Mutating a minibinder against a histidine kinase domain

The surface this binder covers is a long, mostly hydrophobic stretch of helices, rich in leucine, valine and isoleucine, with a few charged side chains among them. It belongs to the target, a signal transduction histidine kinase dimerisation/phosphoacceptor domain-containing protein from Candidatus Aeolococcaceae. The binder has 76 residues and meets the target with its first and second helices. All structures here are computed, and all effects on binding are estimates that no experiment has checked.

Target sequence: MAEPPFQDGGDAPGGSAHLRHLAHELRQPLVVAVGYVSMLEDGSFGELPAEVRTVLRTVAERLDAMNGIIDDFAEGGEPAL

Starting binder: SENELVGALLTIILARAIDLRDFPRDKHREAVAAGDTLRARVMFFLYERAEDIIETTRAAMRAHEREVERERERAR

Co-folded model of the target and the binder:
């Protein structure tokens, strides 16, 4: 663990401060994955066959869905699973 | 409770990340068998990104379990 738990700052966080910290941690590998998928889709690693591009779209959609779930928990509580 | 919400979030994300990993892992296996180097590299790369998510989520679950245990010990 590199940082102590949140205790306060200039402004007191709301009752979801723990969830917001967790959301931040979970978003880090998601942002990396989204970034690589985006670079693969725009041709940064070369043009890709249609089959590979279809897989990339599916992966991008699943990453976006995970981000949505994290946002729901951090902002409004439980997702509608 | 907040501990229940944290546990629920971690459980859901872990399940979704495992599904995300398994999909390109199967595709990678197929690409290797076909000798399709480009497809194999891309599929393995996607597998690795899903593994990053799994690893982070499991580490957060372990940290959460330790925090819950510390709270129980403080309440004694």
């Amino acid at each position: 663990m590199a940082e102590p738990p949140f205790q306060d700052g200039g402004d007191a966080p709301g009752g979801s401060a723990h969830l917001r910290h967790l959301a931040h941690e979970l978003r880090q590998p998601l942002v990396v994955a989204v970034g690589y998928v985006s670079m693969l889709e725009d041709g940064s690693f070369g043009e890709l066959p249609a089959e590979v591009r279809t897989v990339l779209r599916t992966v991008a959609e699943r990453l976006d869905a995970m981000n949505g779930i994290i946002d729901d928990f951090a902002e409004g509580g439980e997702p509608a699973l | 409770s907040e501990n229940e919400l944290v546990g629920a979030l971690l459980t859901i994300i872990l399940a979704r990340a495992i599904d995300l990993r398994d999909f390109p892992r199967d595709k990678h296996r197929e690409a290797v068998a076909a000798g399709d180097t480009l497809r194999a590299r891309v599929m393995f790369f996607l597998y690795e990104r899903a593994e990053d998510i799994i690893e982070t989520t499991r580490a957060a679950m372990r940290a959460h379990e330790r925090e819950v245990e510390r709270e129980r010990e403080r309440a004694r």

Each design mutates the running best, initially the starting binder, and is compared with it.

The first design combines Leu9Tyr in helix 1 with Arg49Trp in helix 2, and it ranks worse. Leu9 lies against target Leu22, Leu26, Ile70 and Phe73, whereas the tyrosine reaches only Ile69 and Phe73. Position 49 trades target Ala33 for Tyr36 and Leu40. A hydroxyl may suit the oily site around position 9 poorly, but either mutation could be responsible.

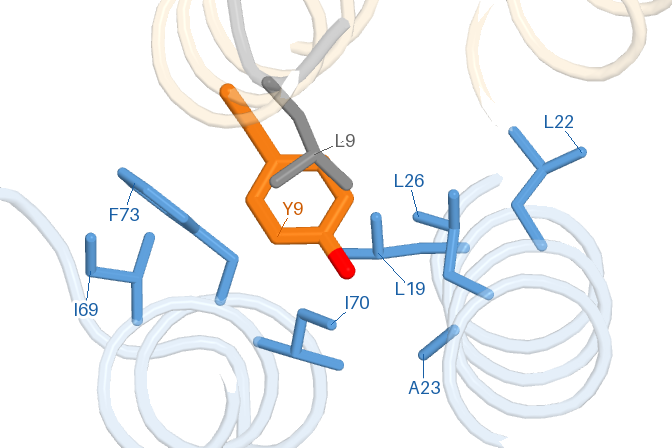
Leu9Tyr near target Leu22, Leu26, Ile69, Ile70 and Phe73, with the old side chain in gray, the new one in orange and target residues in blue. Throughout, dashed lines are the polar contacts of just the one model drawn; the description keeps to bonds found in a majority of the models.

Leu5Tyr with Leu46Met brings a large predicted loss. Leu5 normally meets target Leu19 and Phe73, and Leu46 meets Leu56 and Val59. The variant cannot be placed reliably, so its contacts offer no explanation.

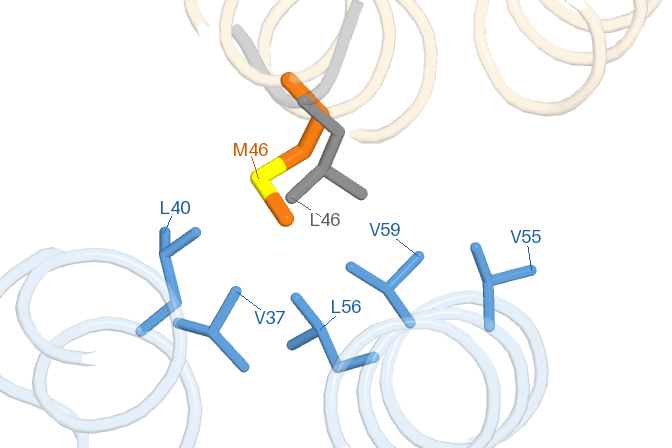
Leu46Met, overlaid on the earlier pose, near target Leu56 and Val59.

Val6Thr and Ile13Thr, both in helix 1, are together expected to enhance affinity greatly. Val6 rests on target Leu19 and Leu22, and Ile13 on Met66, Ile69 and Ile70, while the threonines only graze these areas. Binder Glu2 gains contact with target Gly15. The contacts do not explain so large a gain, but both mutations enter the running best.

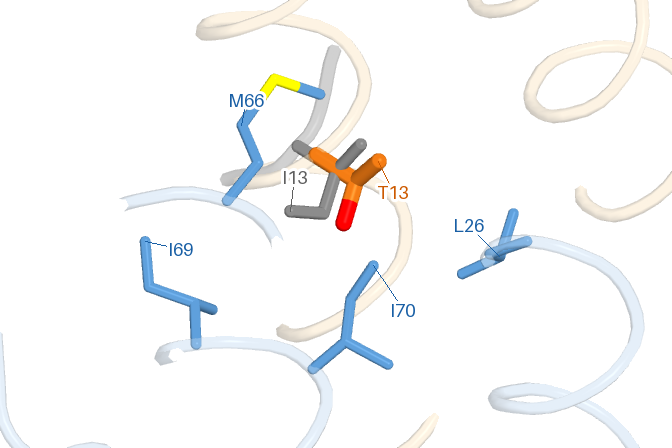
Ile13Thr near target Leu26, Met66, Ile69 and Ile70.

Leu20Gln, also in helix 1, is predicted to destabilize the complex severely. The leucine sits against target Val59, Arg62 and Leu63, and with glutamine no dependable placement emerges. A polar amide is probably a poor substitute on this largely nonpolar patch.

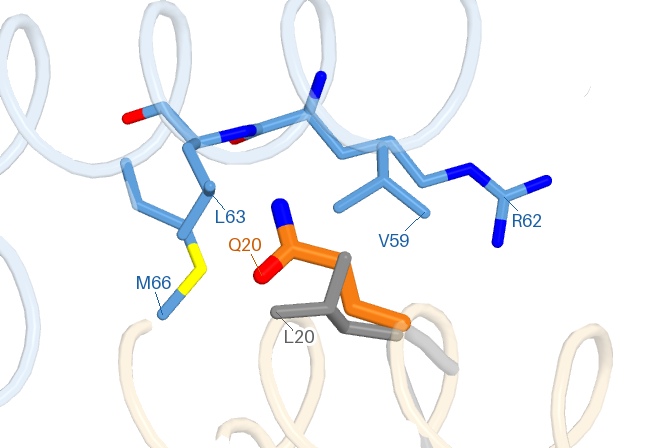
Leu20Gln, overlaid on the earlier pose, near target Val59, Arg62, Leu63 and Met66.

Pairing Thr13Val with Leu20Asp ranks far worse. Val13 settles against target Met66 and Ile70. Asp20 forms a salt bridge with target Arg62 but gives up Val59 and Leu63. The ion pair may not repay the lost hydrophobic contact, though the valine's share is unknown.

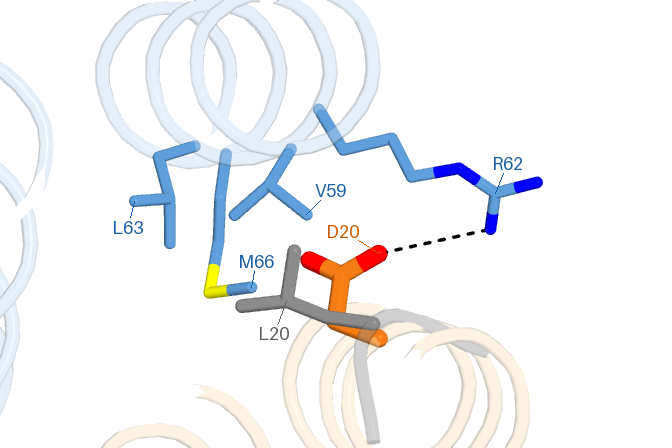
Leu20Asp near target Val59, Arg62, Leu63 and Met66.

Leu9Phe gives a predicted gain. The ring keeps target Leu26, Ile70 and Phe73, lets go of Leu22, and adds Leu19, Ala23 and Ile69. Farther away, binder His64 forms a hydrogen bond with target His18, which binder Glu67 also touches. A larger, wholly nonpolar side chain seems to fill this site better; the earlier tyrosine carried a hydroxyl and came with another mutation. Phe9 joins the running best.

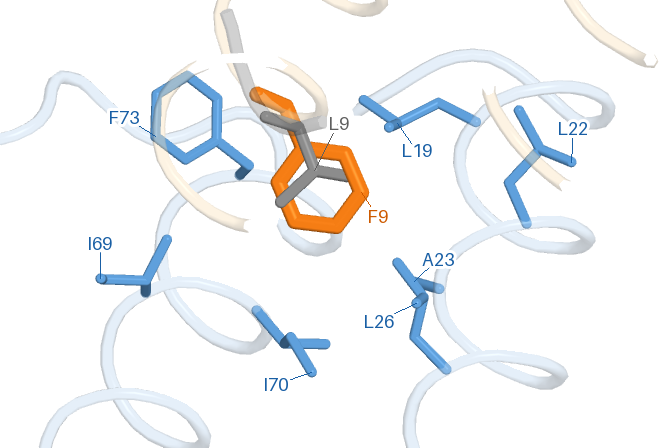
Leu9Phe near target Leu19, Leu22, Ala23, Leu26, Ile69, Ile70 and Phe73.

In helix 2, Thr56Glu with Ala60Leu is expected to reduce affinity sharply. Thr56 touches target Leu26 and Pro29, while the glutamate keeps only Pro29 and brings its negative charge close to Glu25. Leu60 reaches target Leu22, Glu25 and Leu26, where alanine just brushes Leu22, and the binder's contacts with target His18 through His64 and Glu67 disappear. Charge repulsion and crowding are both plausible causes.

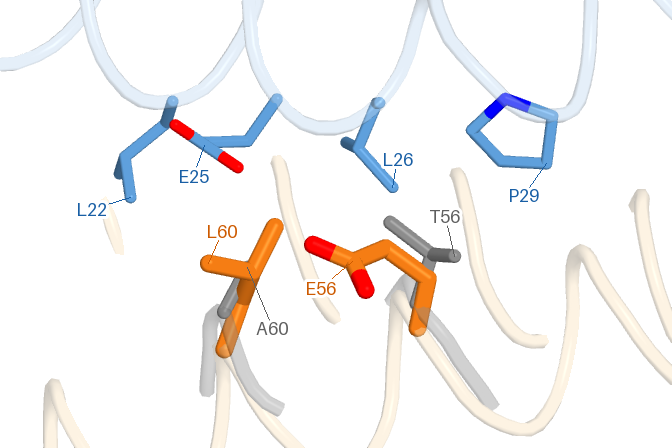
Thr56Glu and Ala60Leu near target Leu22, Glu25, Leu26 and Pro29.

A design carrying Leu20His and Glu67Leu shows a large predicted loss. His20 keeps target Val59 and Leu63 and exchanges Arg62 for Met66, while Leu67 still touches target His18. The polar ring at position 20 is a suspect, given the glutamine result, but it is not tested alone.

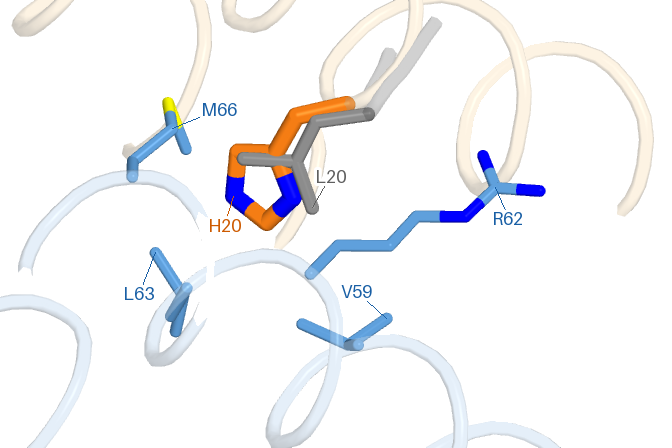
Leu20His near target Val59, Arg62, Leu63 and Met66.

Leu20Phe by itself ranks far worse. Like histidine, it contacts target Val59, Leu63 and Met66. In helix 2, binder Val42 and Met43 lose target Val52, and binder Leu46 loses Leu56. The ring may prop the neighboring surfaces apart, suggesting that position 20 needs leucine's shape as well as its hydrophobicity.

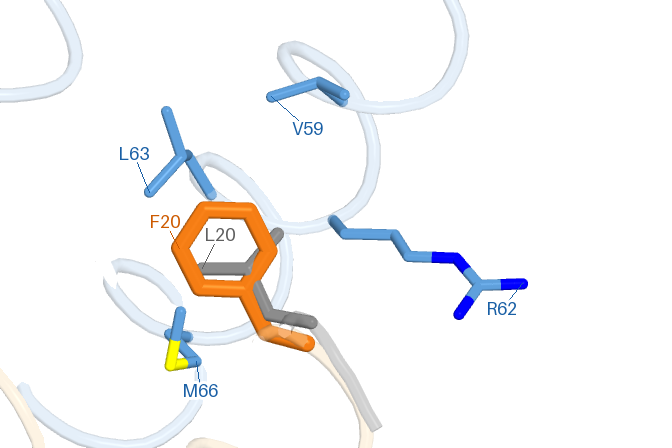
Leu20Phe near target Val59, Arg62, Leu63 and Met66.

With Arg39Trp in helix 2, the complex is predicted to be strongly destabilized. The arginine makes a salt bridge with target Glu51 and leans on Val52. The variant's position on the target is uncertain, but tryptophan cannot supply that ion pair, and its bulk may also interfere.

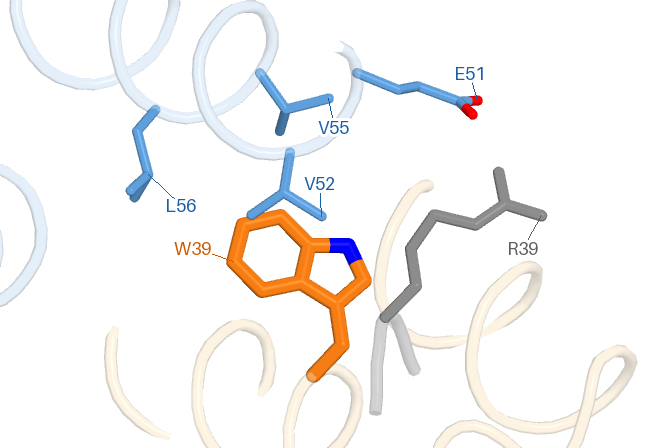
Arg39Trp near target Glu51, Val52, Val55 and Leu56.

Thr13Tyr is expected to enhance affinity. Threonine only skims target Leu26, Met66 and Ile69, whereas tyrosine lies firmly against Leu26, Met66 and Ile70. Nearby, binder Leu20 shifts from target Val59 to Met66. The ring may bridge the target's helices more effectively than the shorter side chains tried here. The running best now carries Tyr13.

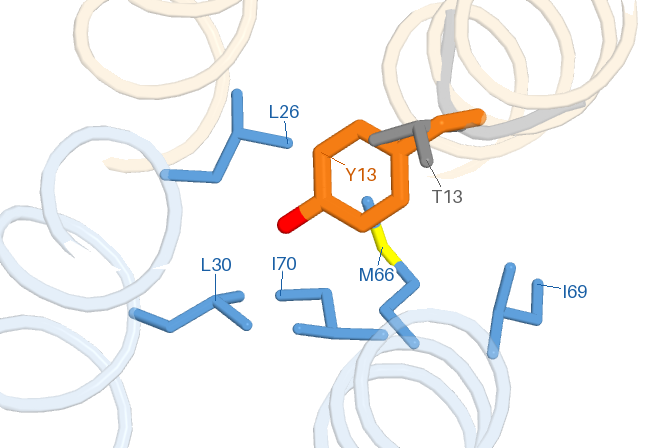
Thr13Tyr near target Leu26, Leu30, Met66, Ile69 and Ile70.

Phe23Tyr in helix 1 plus Thr56Leu yields a predicted loss. Both keep their partners: target Val55, Thr58, Val59 and Arg62 for position 23, and Leu26 and Pro29 for position 56. Among several shifts elsewhere, binder Thr57 loses target Leu26 and the hydrogen bond to target His18 breaks. The contacts do not single out either mutation.

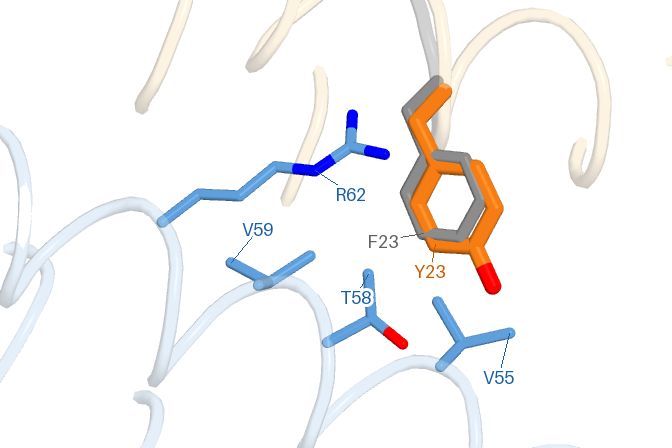
Phe23Tyr near target Val55, Thr58, Val59 and Arg62.

The helix 1 pair Arg16Glu and Ala17Lys ranks far worse. Arg16 lies along target Met66 and Ile69, and Ala17 lightly touches Met66. No trustworthy complex is obtained, so it is unclear whether the reversed charge, the added lysine or both are at fault.

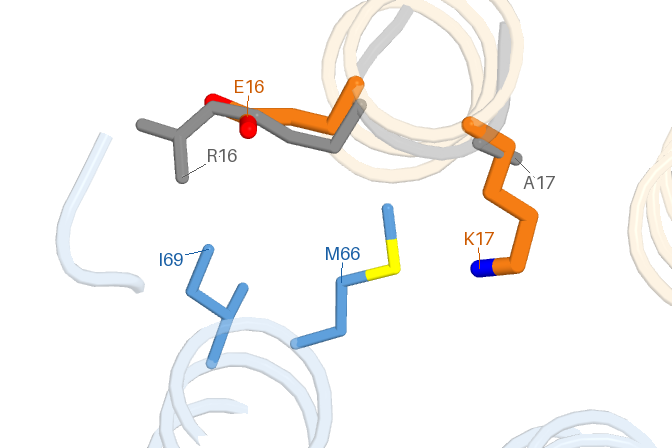
Arg16Glu and Ala17Lys near target Met66 and Ile69.

Tyr13Lys together with Ile53Met is expected to reduce affinity greatly. These replace the ring on target Leu26, Met66 and Ile70 and a branched helix 2 side chain on Pro29 and Leu30. Here too the placement is unreliable. Burying lysine's charge would probably be costly, although the methionine may contribute.

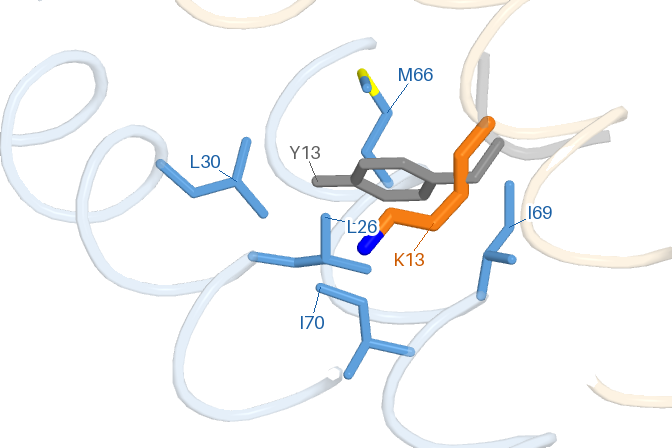
Tyr13Lys, overlaid on the earlier pose, near target Leu26, Met66 and Ile70.

For Ala17Met alone, the predicted loss is large. Methionine makes fuller contact with target Met66 than alanine does, but binder Leu20 loses that same residue. Binder Thr56 also leaves target Leu26, and His64 loses its hydrogen bond to target His18. Position 17 appears to have little room for a long side chain, which also fits the lysine result.

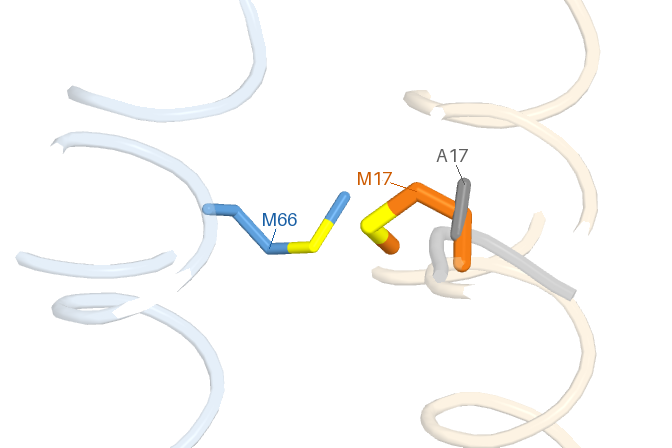
Ala17Met beside target Met66.

Leu46Trp with Ala60Val is predicted to destabilize the complex greatly. Leu46 touches target Leu56, and tryptophan extends this to Ala33, Tyr36, Val37, Leu40 and Val59. Val60 presses on target Leu22, Glu25 and Leu26, a spot that alanine hardly reaches. Meanwhile binder Phe9 loses target Leu26, Ile69 and Ile70. Added bulk at either position may lift the binder off a more valuable site.

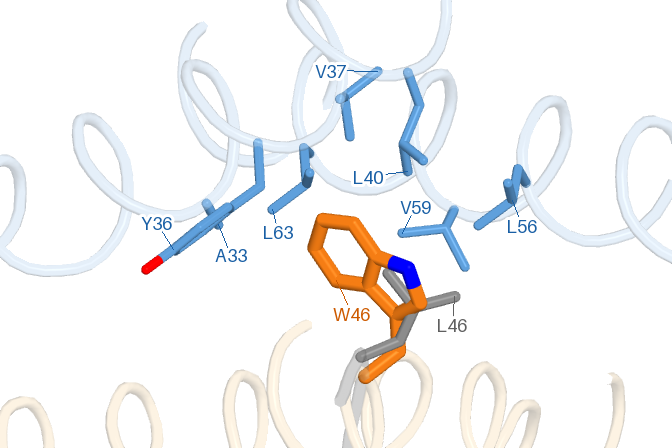
Leu46Trp near target Ala33, Tyr36, Val37, Leu40, Leu56 and Val59.

Arg16Glu with Phe23Leu leaves predicted affinity essentially unchanged. Glu16 retains target Met66 but not Ile69. Leu23 retains target Val55 and Thr58 but not Val59 or Arg62; binder Leu20 picks up Val59, and the backbone of binder Asp19 hydrogen bonds to Arg62. Glutamate is tolerated in this setting, which points toward Lys17 in the earlier pairing. The running best stays as it is.

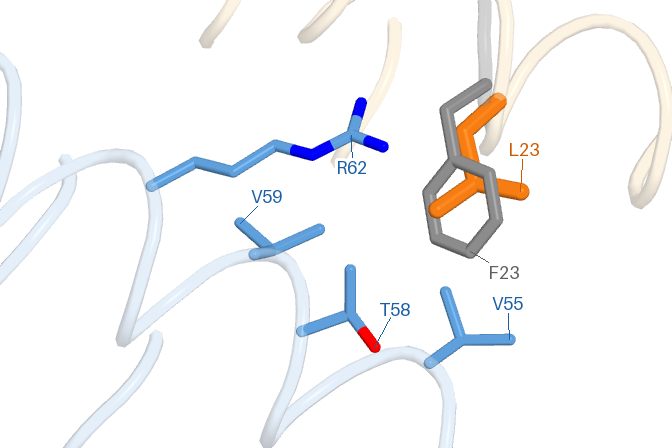
Phe23Leu near target Val55, Thr58, Val59 and Arg62.

Tyr13Trp with Phe23Leu ranks about level with the running best. Tryptophan keeps the tyrosine's partners and adds target Leu30, while Leu23 again covers only Val55 and Thr58. Binder Arg16, Leu20 and Thr57 lose target Ile69, Met66 and Leu26, respectively. Gains and losses may cancel, and neither mutation is kept.

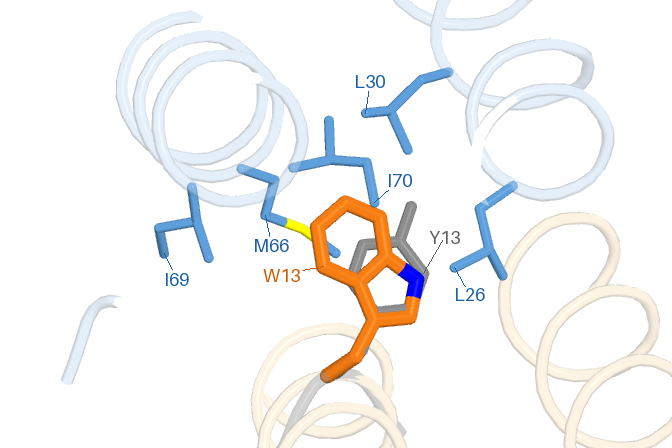
Tyr13Trp near target Leu26, Leu30, Met66, Ile69 and Ile70.

The best design overall carries Val6Thr, Leu9Phe and Ile13Tyr, the last reached by way of threonine. It ranks far better than the starting binder, and its interface is modeled with confidence.

Final binder: SENELTGAFLTIYLARAIDLRDFPRDKHREAVAAGDTLRARVMFFLYERAEDIIETTRAAMRAHEREVERERERAR

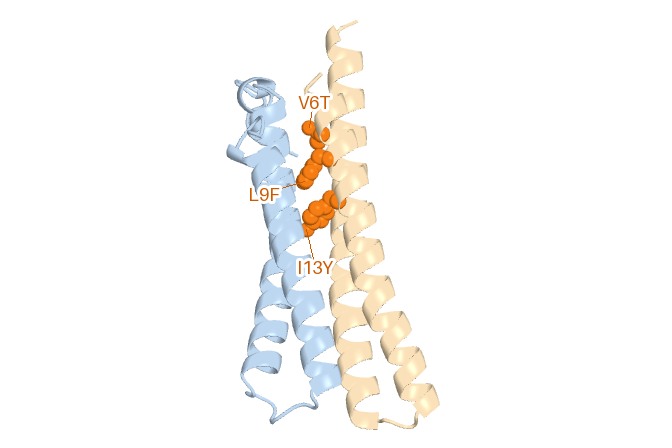
The final complex, with the target in pale blue, the binder in pale orange and side chains that differ from the start as orange spheres.

For this target, the predictions favor aromatic side chains at binder positions 9 and 13: phenylalanine against target Leu19, Leu26, Ile69, Ile70 and Phe73, and tyrosine, or perhaps tryptophan, against Leu26, Met66 and Ile70. They favor leucine at position 20 near target Leu63 and Met66, and arginine at 39 opposite target Glu51. Position 23 appears to accept phenylalanine or leucine, and threonine at 6 is supported only as part of a pair. Along helix 2, binder Leu38, Val42, Met43, Phe45, Leu46 and Ile53 provide hydrophobic cover, while His64 hydrogen bonds to target His18.

The predictions argue against polar or aromatic replacements at binder position 20, long side chains at 17 and tryptophan at 39. Less certainly, because the mutations come in pairs, they disfavor lysine at 13, an acid at 56 near target Glu25, and added bulk at 46 or 60. Larger side chains are favored only where they fill space without displacing the main contacts around them.